# Substitutions in a minibinder against Clostridium immunity protein 22

The target is immunity protein 22 from Clostridium.

Target sequence: MEIEGVVSLWGGNFNSIIELENYVSLGYTADGDQIYSKFANEFDFGHTDDDSIEYEFYKEQLVSIEVLLKSVSYSEIISDRFKNLLGKNKFDKPVNAIVLLYDYKHEEDIISSDNVKYIGCVSYL

Starting binder sequence: MSRFEEFRRRMQATETEEEADAVKREFNAWLAARPITVERLEAAKPYMRFMHVYRVQLRILRELQ

Structure prediction before any mutation:
């Protein structure tokens, strides 16, 4: 569901930044129709706005919310709000990658895939 | 020239992940120093996208080395 001013967060583990980019990248048919990313297909959402996705890849697995979100847009605000949402400063399991969809609230009908787990959604306004 | 465009040009001048990460953090701090409104968010989005794509490309280039 597209909702201005919120951001949805996933965490997972990938072998490289290239593998992560392939996972989240969308494509187009010869007729110009959008091909959903593997990420979008796994979570059954119709989000197609390339301007609203950010992702980070780290060379090692991390648990710290502040470290994982350090360089994403609105990082200080959303780090505080994800800490409040989770009730602690860290993820349940170590991850080396995060994916964020800005202005999108995931409906929580699919929480995890083989690649990433949905963490939650917070406001950044 | 706008502050958004100044940050874009600073990012384009970076050559390492460390430099680009530092510019992104300064950009984030600048965004957070002012009230976040829908209008300001919409103005920021193309620059947020540019910053993200640029940093990803630097990281990919290092992986291919």
């Amino acid at each position: 569901m597209e909702i201005e001013g919120v951001v949805s967060l996933w965490g997972g583990n990938f072998n490289s930044i290239i593998e992560l980019e392939n996972y989240v990248s969308l494509g187009y048919t010869a007729d110009g129709d959008q091909i959903y990313s593997k990420f979008a297909n796994e979570f059954d959402f119709g989000h197609t706005d390339d301007d609203s996705i950010e992702y980070e890849f780290y060379k090692e697995q991390l648990v710290s919310i502040e470290v994982l979100l350090k360089s994403v847009s609105y990082s200080e605000i959303i780090s505080d709000r994800f800490k409040n949402l989770l009730g602690k400063n860290k993820f349940d399991k170590p991850v080396n990658a995060i994916v964020l969809l800005y202005d999108y609230k995931h409906e929580e009908d699919i929480i995890s895939s083989d690649n990433v787990k949905y963490i939650g959604c917070v406001s950044y306004l | 020239m706008s502050r958004f465009e100044e940050f874009r040009r600073r990012m384009q001048a970076t050559e390492t992940e460390e430099e680009a990460d530092a510019v992104k953090r300064e950009f984030n701090a600048w965004l957070a120093a002012r009230p976040i409104t829908v209008e300001r968010l919409e103005a920021a989005k193309p620059y947020m996208r540019f910053m993200h794509v640029y940093r990803v490309q630097l990281r990919i280039l290092r992986e291919l080395q």

Every structure and every effect on binding described here is predicted by computation, and none is measured.

## Round 1: asparagine 28 to leucine

Asn28, in the binder's helix 2, hydrogen bonds to the backbone of target Val72. With leucine in its place, predicted affinity falls sharply, and the starting design remains the running best. The variant cannot be placed reliably on the target. Leucine's side chain cannot hydrogen bond, so it probably leaves a polar backbone group without a partner.

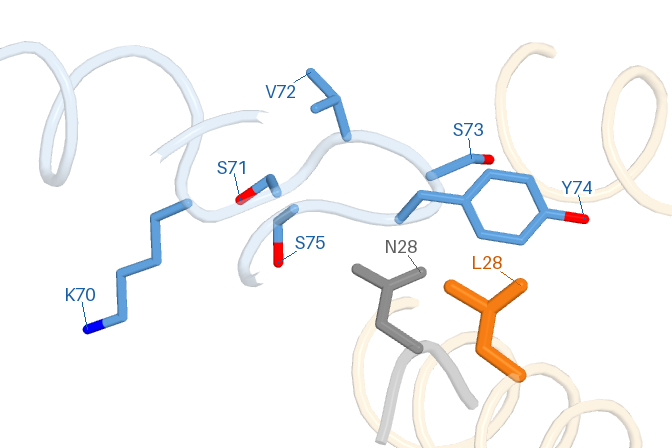
Asparagine 28 to leucine, with the old side chain in gray, the new one in orange and target residues Lys70 to Ser75 in blue. Dashes in these pictures mark polar contacts in a single prediction; the text goes by what most predictions agree on, which may be fewer bonds.

## Round 2: lysine 45 to arginine and arginine 55 to methionine

In the binder's helix 3, Lys45 forms a salt bridge with target Asp103, and Arg55 forms one with target Glu56. The double variant is expected to be a weaker binder. Arg45 keeps its bridge and also reaches target Glu4, whereas Met55 has no lasting contact. The missing charge at 55 is a plausible cause, although this round cannot separate the substitutions.

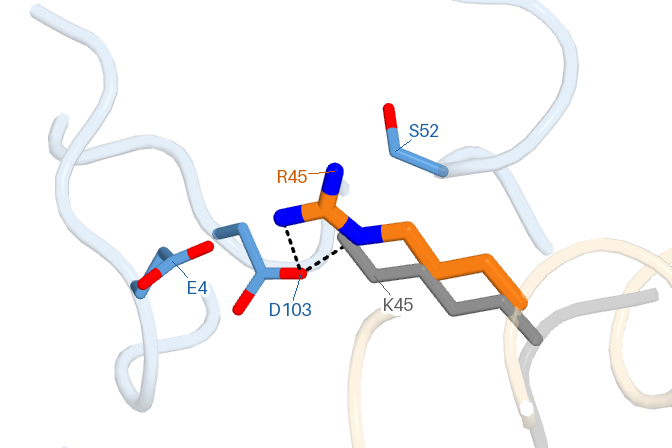
Lysine 45 to arginine, with target Glu4, Ser52 and Asp103.

## Round 3: histidine 52 to lysine

Binder His52, in helix 3, rests against target Glu54 and Tyr55. Substituting lysine lowers predicted affinity greatly, and no dependable model of the complex emerges. A flat ring may fit this surface in a way that a flexible, charged chain cannot.

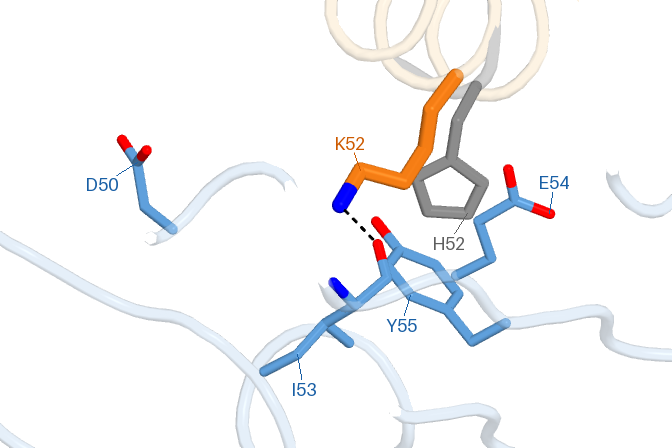
Histidine 52 to lysine, beside target Asp50, Ile53, Glu54 and Tyr55.

## Round 4: arginine 25 to alanine and isoleucine 36 to valine

Binder Arg25, in helix 2, presses against target Lys70, which is also positively charged. Ile36, in a binder loop, lies on target Tyr74 and Leu125. Predicted affinity rises markedly, and both substitutions are carried forward in the new running best.

Ala25 makes no persistent contact, while Val36 keeps the isoleucine's partners. Binder Lys24 and Asn28 gain hydrogen bonds to the backbone of target Ser71, and binder Lys45 adds a salt bridge to target Asp49. Relief of charge repulsion is a likely explanation, but neither substitution is tested alone.

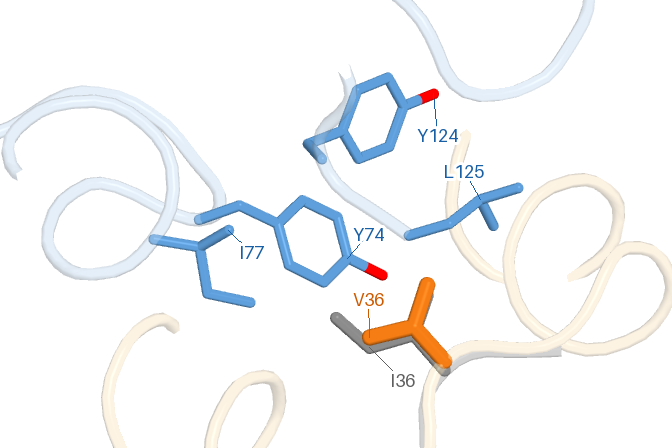
Isoleucine 36 to valine, among target Tyr74, Ile77, Tyr124 and Leu125.

## Round 5: arginine 40 to serine

Arg40, in the binder's helix 3, has no regular partner on the target. The serine variant is expected to be a much weaker binder, and its position on the target is uncertain. Interface contacts do not explain this. Serine favors helices less than arginine does, so the cost may lie in the binder's own fold.

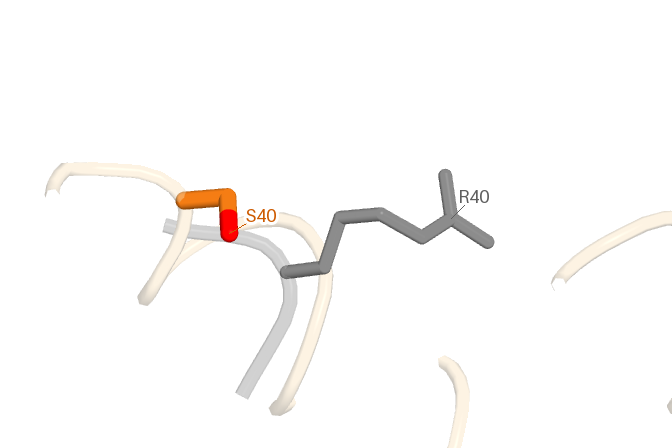
Arginine 40 to serine, with no target residue near enough to be drawn.

## Round 6: glutamate 42 to histidine and arginine 55 to lysine

In helix 3, binder Glu42 sits near the like charge of target Glu4, and binder Arg55 pairs with target Glu56. Predicted affinity falls when both are replaced.

His42 touches and hydrogen bonds to Glu4, and Lys55 retains the salt bridge, so the local contacts look reasonable. The cost may arise elsewhere: binder Leu41 parts from target Tyr74 and Leu125, and binder Asn28 loses its bond to target Ser71. Neither substitution can be singled out.

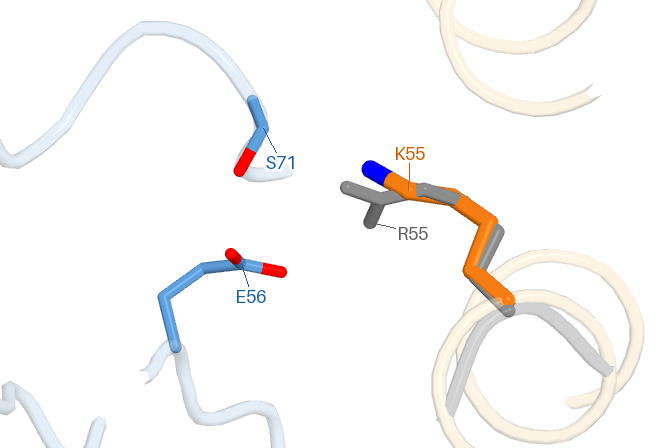
Arginine 55 to lysine, with target Glu56 and Ser71.

## Round 7: phenylalanine 27 to isoleucine and valine 38 to glutamate

Binder Phe27, in helix 2, makes no sustained contact with the target, and binder Val38, in helix 3, only grazes target Glu4. The result is a steep fall in predicted affinity.

Neither new residue engages the target, and the binder shifts, separating its Val36 from target Leu125 and its Leu41 from target Tyr124. Losing the ring could disturb the binder's internal packing, or the new carboxylate could be repelled by target Glu4.

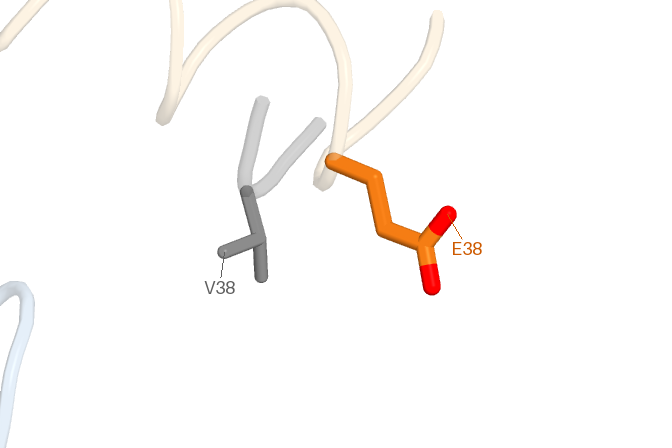
Valine 38 to glutamate, with the old binder superimposed on the new pose and no target residue close enough to show.

## Round 8: arginine 55 to methionine

Binder Arg55, the salt-bridge partner of target Glu56, is now replaced on its own. A far weaker binder is predicted. Met55 finds no stable partner, and binder Lys24 and Asn28 lose their hydrogen bonds to target Ser73 and Val72, respectively.

The charge pair probably helps seat the neighboring interface. The fall is larger than in round 2, but that variant also carries Arg45 and comes from a different running best.

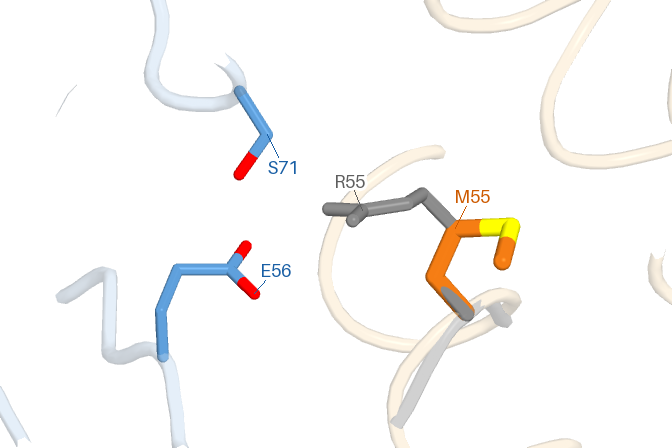
Arginine 55 to methionine, near target Glu56 and Ser71.

## Round 9: leucine 41 to proline and histidine 52 to lysine

Binder Leu41, in helix 3, nestles against target Tyr74, Tyr124 and Leu125, while binder His52 meets target Glu54 and Tyr55. Predicted affinity drops a long way.

The binder adopts a different pose, with Pro41 just brushing target Glu4 and Lys52 disengaged. Proline lacks the backbone hydrogen bond donor that helices use and may distort this one, although round 3 suggests that Lys52 could suffice for the loss.

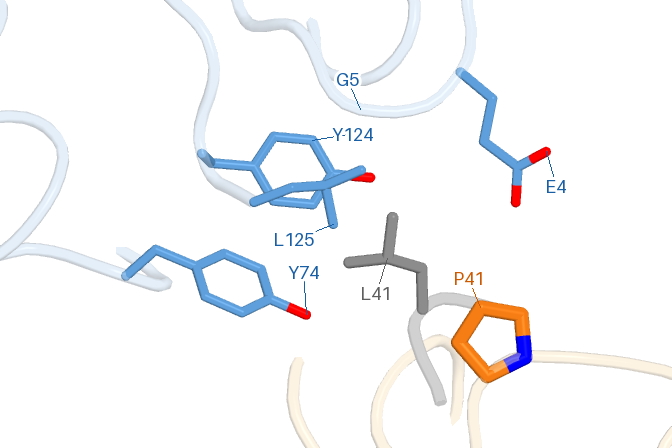
Leucine 41 to proline, with target Glu4, Gly5, Tyr74, Tyr124 and Leu125.

## Round 10: glutamate 42 to arginine

Binder Glu42 holds its negative charge close to target Glu4. The arginine variant is expected to be a stronger binder and becomes the running best, adding Arg42 to Ala25 and Val36.

Arg42 lies along Glu4 and forms a salt bridge with it, so the gain most likely comes from turning repulsion into attraction. Binder Val36 also reaches target Tyr124. Binder Leu41 leaves target Tyr74 and Leu125, as in round 6, which suggests that this rearrangement alone does not explain that round's loss.

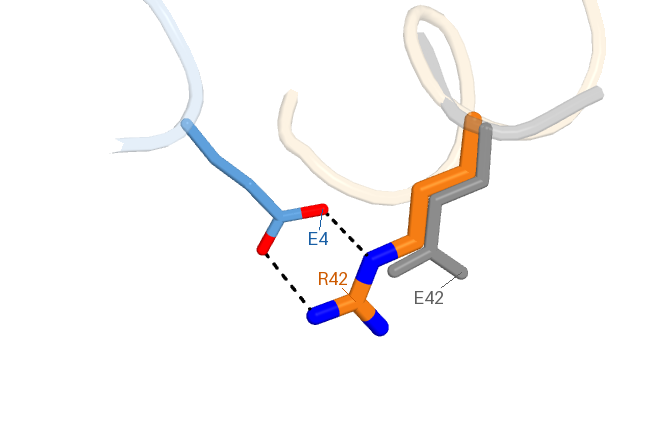
Glutamate 42 to arginine, beside target Glu4.

## Round 11: threonine 37 to methionine

Thr37, in the binder loop before helix 3, makes only glancing contact with target Leu125. With methionine, predicted affinity falls heavily, and the complex cannot be modelled with confidence. So light a contact offers little explanation. Threonine often caps the start of a helix, a role methionine would fill poorly.

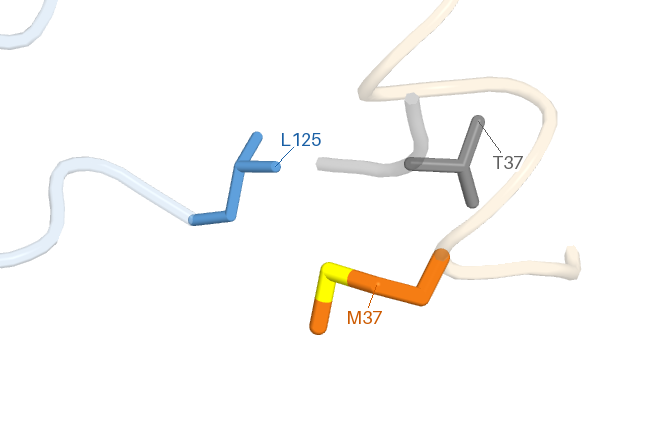
Threonine 37 to methionine, next to target Leu125.

## Round 12: histidine 52 to lysine

Binder His52 still lies against target Glu54 and Tyr55 in the running best. On this background, lysine gives a much weaker predicted binder.

Lys52 keeps the contact with Tyr55 but loses Glu54, despite their opposite charges. Binder Met48 comes off target Tyr74, and binder Arg49 loses its hydrogen bond to the backbone of target Asp50. Shape appears to matter more here than charge.

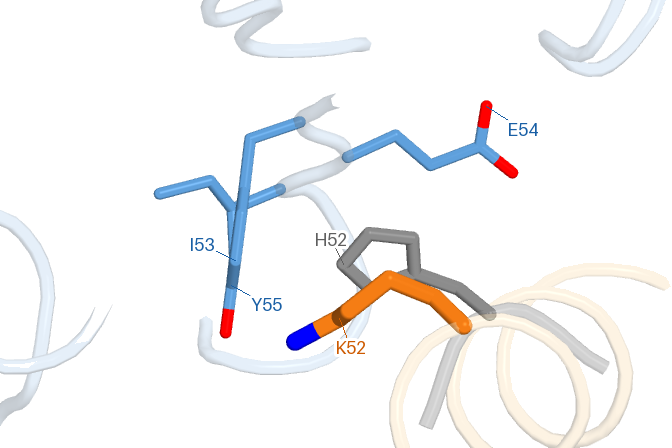
Histidine 52 to lysine, with target Ile53, Glu54 and Tyr55.

## Round 13: alanine 44 to threonine and glutamate 63 to arginine

In helix 3, binder Ala44 skims target Tyr74, and binder Glu63 leans on target Ile17. Together the substitutions bring a large fall in predicted affinity, with no trustworthy pose from which to read a cause. Branched threonine might crowd the tyrosine, or Arg63 might concentrate too much positive charge beside the binder's Arg59 and Arg62.

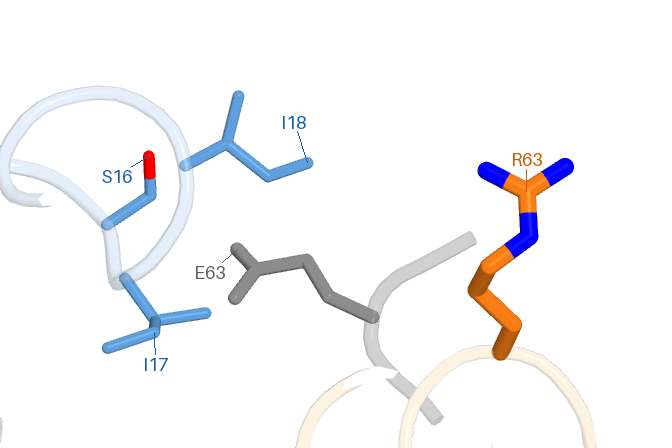
Glutamate 63 to arginine, with the variant superimposed on the earlier design's pose beside target Ser16, Ile17 and Ile18.

## Round 14: lysine 24 to asparagine and lysine 45 to arginine

Binder Lys24, in helix 2, hydrogen bonds to target Ser73. Binder Lys45 occupies an acidic site on the target, forming salt bridges with Asp49 and Asp103, touching Asp51 and hydrogen bonding to Ser52. The variant is expected to bind far more weakly.

Asn24 bonds to the backbone of target Ser71 instead. Arg45 keeps target Asp51 and Asp103 and bonds to Tyr124, but gives up Asp49 and Ser52. Its broad tip may suit the site less well than lysine's compact amine, though arginine is not tested alone here.

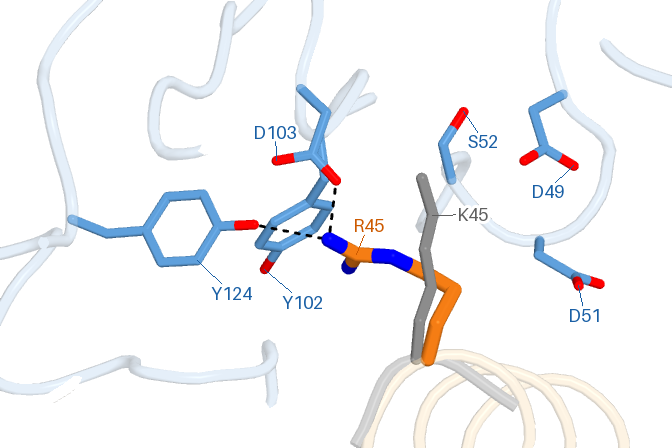
Lysine 45 to arginine, among target Asp49, Asp51, Ser52, Asp103 and Tyr124.

## Round 15: lysine 45 to histidine and methionine 48 to glutamine

Binder Lys45 fills the acidic site, and one helical turn away Met48 covers target Ser73, Tyr74 and Tyr102. Predicted affinity falls sharply, and the binder's placement becomes unreliable. Histidine is shorter than lysine and mostly neutral, while glutamine brings a polar amide to an aromatic surface. Either change could be responsible.

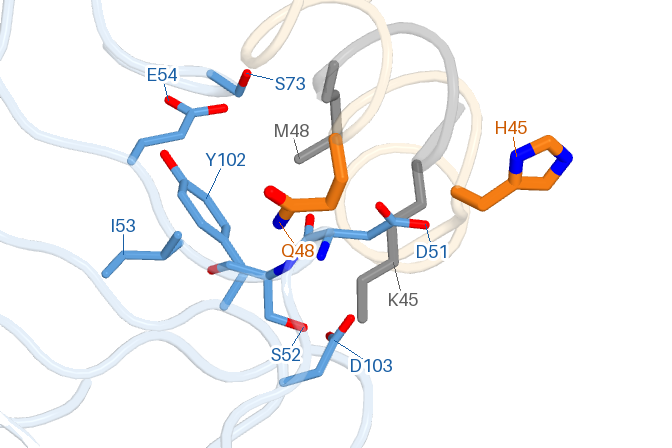
Lysine 45 to histidine and methionine 48 to glutamine, overlaid on the earlier design's pose with target Asp51, Ser52, Ser73, Tyr102 and Asp103.

## Round 16: arginine 55 to leucine

In the running best, binder Arg55 pairs with target Glu56 and hydrogen bonds to target Ser71. Leucine yields a weaker predicted binder. It holds neither partner, and binder Lys24 loses its bond to target Ser73. As with methionine, a nonpolar chain seems unable to serve this polar site.

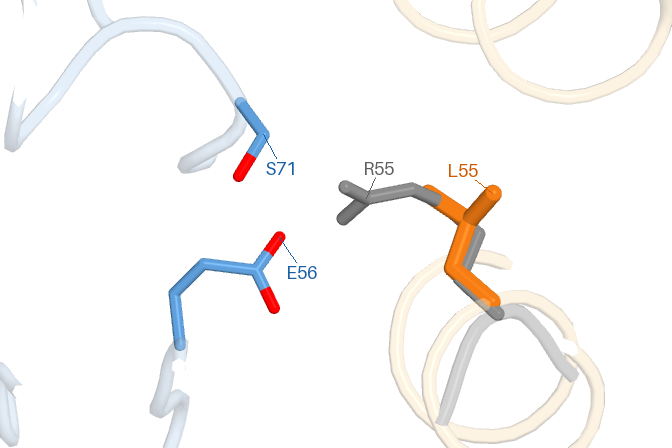
Arginine 55 to leucine, with target Glu56 and Ser71.

## Round 17: lysine 45 to isoleucine

Binder Lys45, which engages target Asp49, Asp51, Ser52 and Asp103, is the only residue changed. Predicted affinity declines steeply.

The binder shifts, and Ile45 settles against target Tyr74 and Tyr124. Binder Lys24 and Asn28 lose their hydrogen bonds to target Ser73 and Val72, and binder Leu31 leaves Tyr74. The new hydrophobic contacts apparently cannot replace a charged anchor that helps position the whole binder.

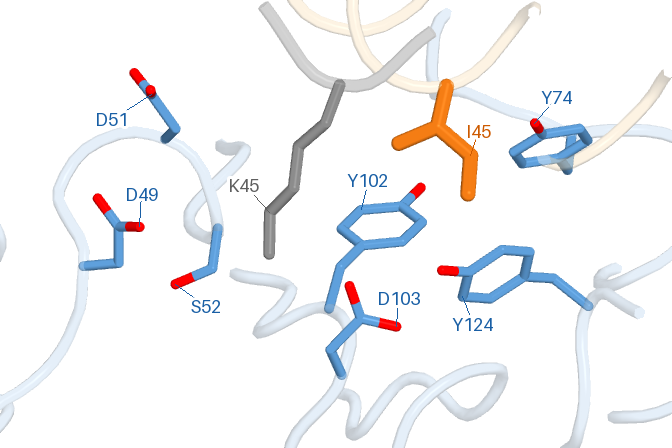
Lysine 45 to isoleucine, with target Asp49, Asp51, Ser52, Tyr74, Asp103 and Tyr124.

## Round 18: lysine 45 to serine and methionine 48 to valine

Binder Lys45 reaches the target's aspartates, and binder Met48 lies over target Ser73, Tyr74 and Tyr102. This variant is expected to be a much weaker binder, and no convincing pose is found. Both new side chains are probably too short to reach the old partners, although their separate effects are unknown.

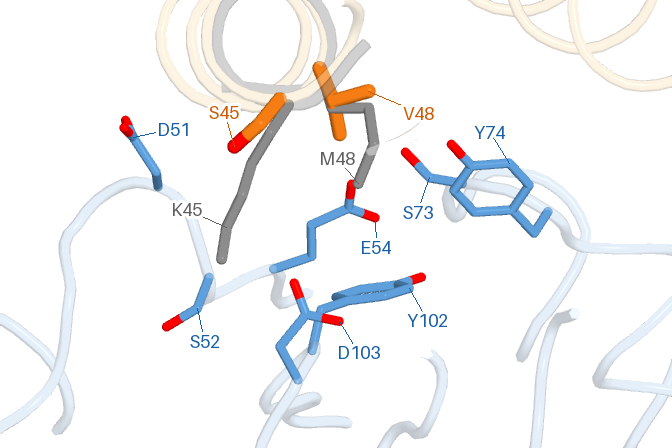
Lysine 45 to serine and methionine 48 to valine, overlaid on the earlier design's pose with target Asp51, Ser52, Ser73, Tyr74, Tyr102 and Asp103.

## The best design and what the target favors

The overall best is the design from round 10, which carries arginine 25 to alanine, isoleucine 36 to valine and glutamate 42 to arginine. Its predicted affinity is far above that of the start, and its interface is modelled with confidence.

Final binder sequence: MSRFEEFRRRMQATETEEEADAVKAEFNAWLAARPVTVERLRAAKPYMRFMHVYRVQLRILRELQ

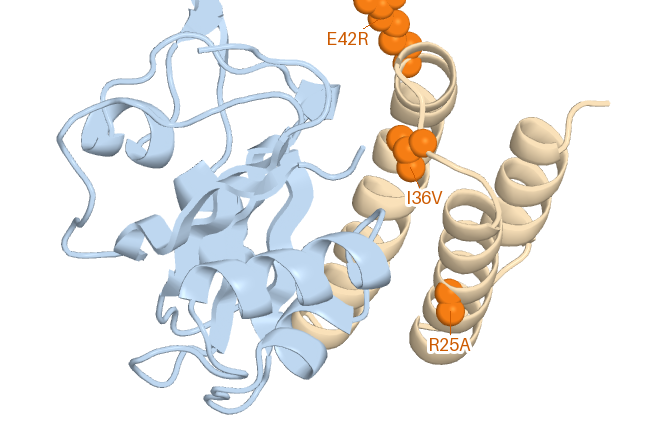
The final complex, with the target in pale blue, the binder in pale orange and side chains that differ from the start as orange spheres.

The predictions favor a helix 3 that meets the target's acidic groups with particular positive side chains: arginine at 42 for target Glu4, lysine at 45 for target Asp49 and Asp103, and arginine at 55 for target Glu56. Charge alone may not be enough, since variants that exchange lysine and arginine at 45 or 55 fare worse, though always alongside another substitution.

Between these charges, the predictions favor histidine at binder position 52, against target Glu54 and Tyr55. Methionine at 48 appears to suit target Tyr74 and Tyr102, on evidence from paired substitutions only. Nonpolar binder residues at 31, 36 and 41 cover the target's patch of Tyr74, Tyr124 and Leu125. Binder Ile60 and Leu64, which are not varied, cover the patch of target Ile17 and Ile18. In helix 2, the favored pattern is asparagine at 28, bonding to the target backbone, with lysine at 24 and probably a small neutral residue at 25.

The predictions disfavor a negative charge facing target Glu4, probably a positive one facing target Lys70, nonpolar replacements at binder positions 28, 45 and 55, and lysine at 52. They also favor keeping binder Thr37 and Arg40, which have little or no contact with the target but may hold the binding helix in shape.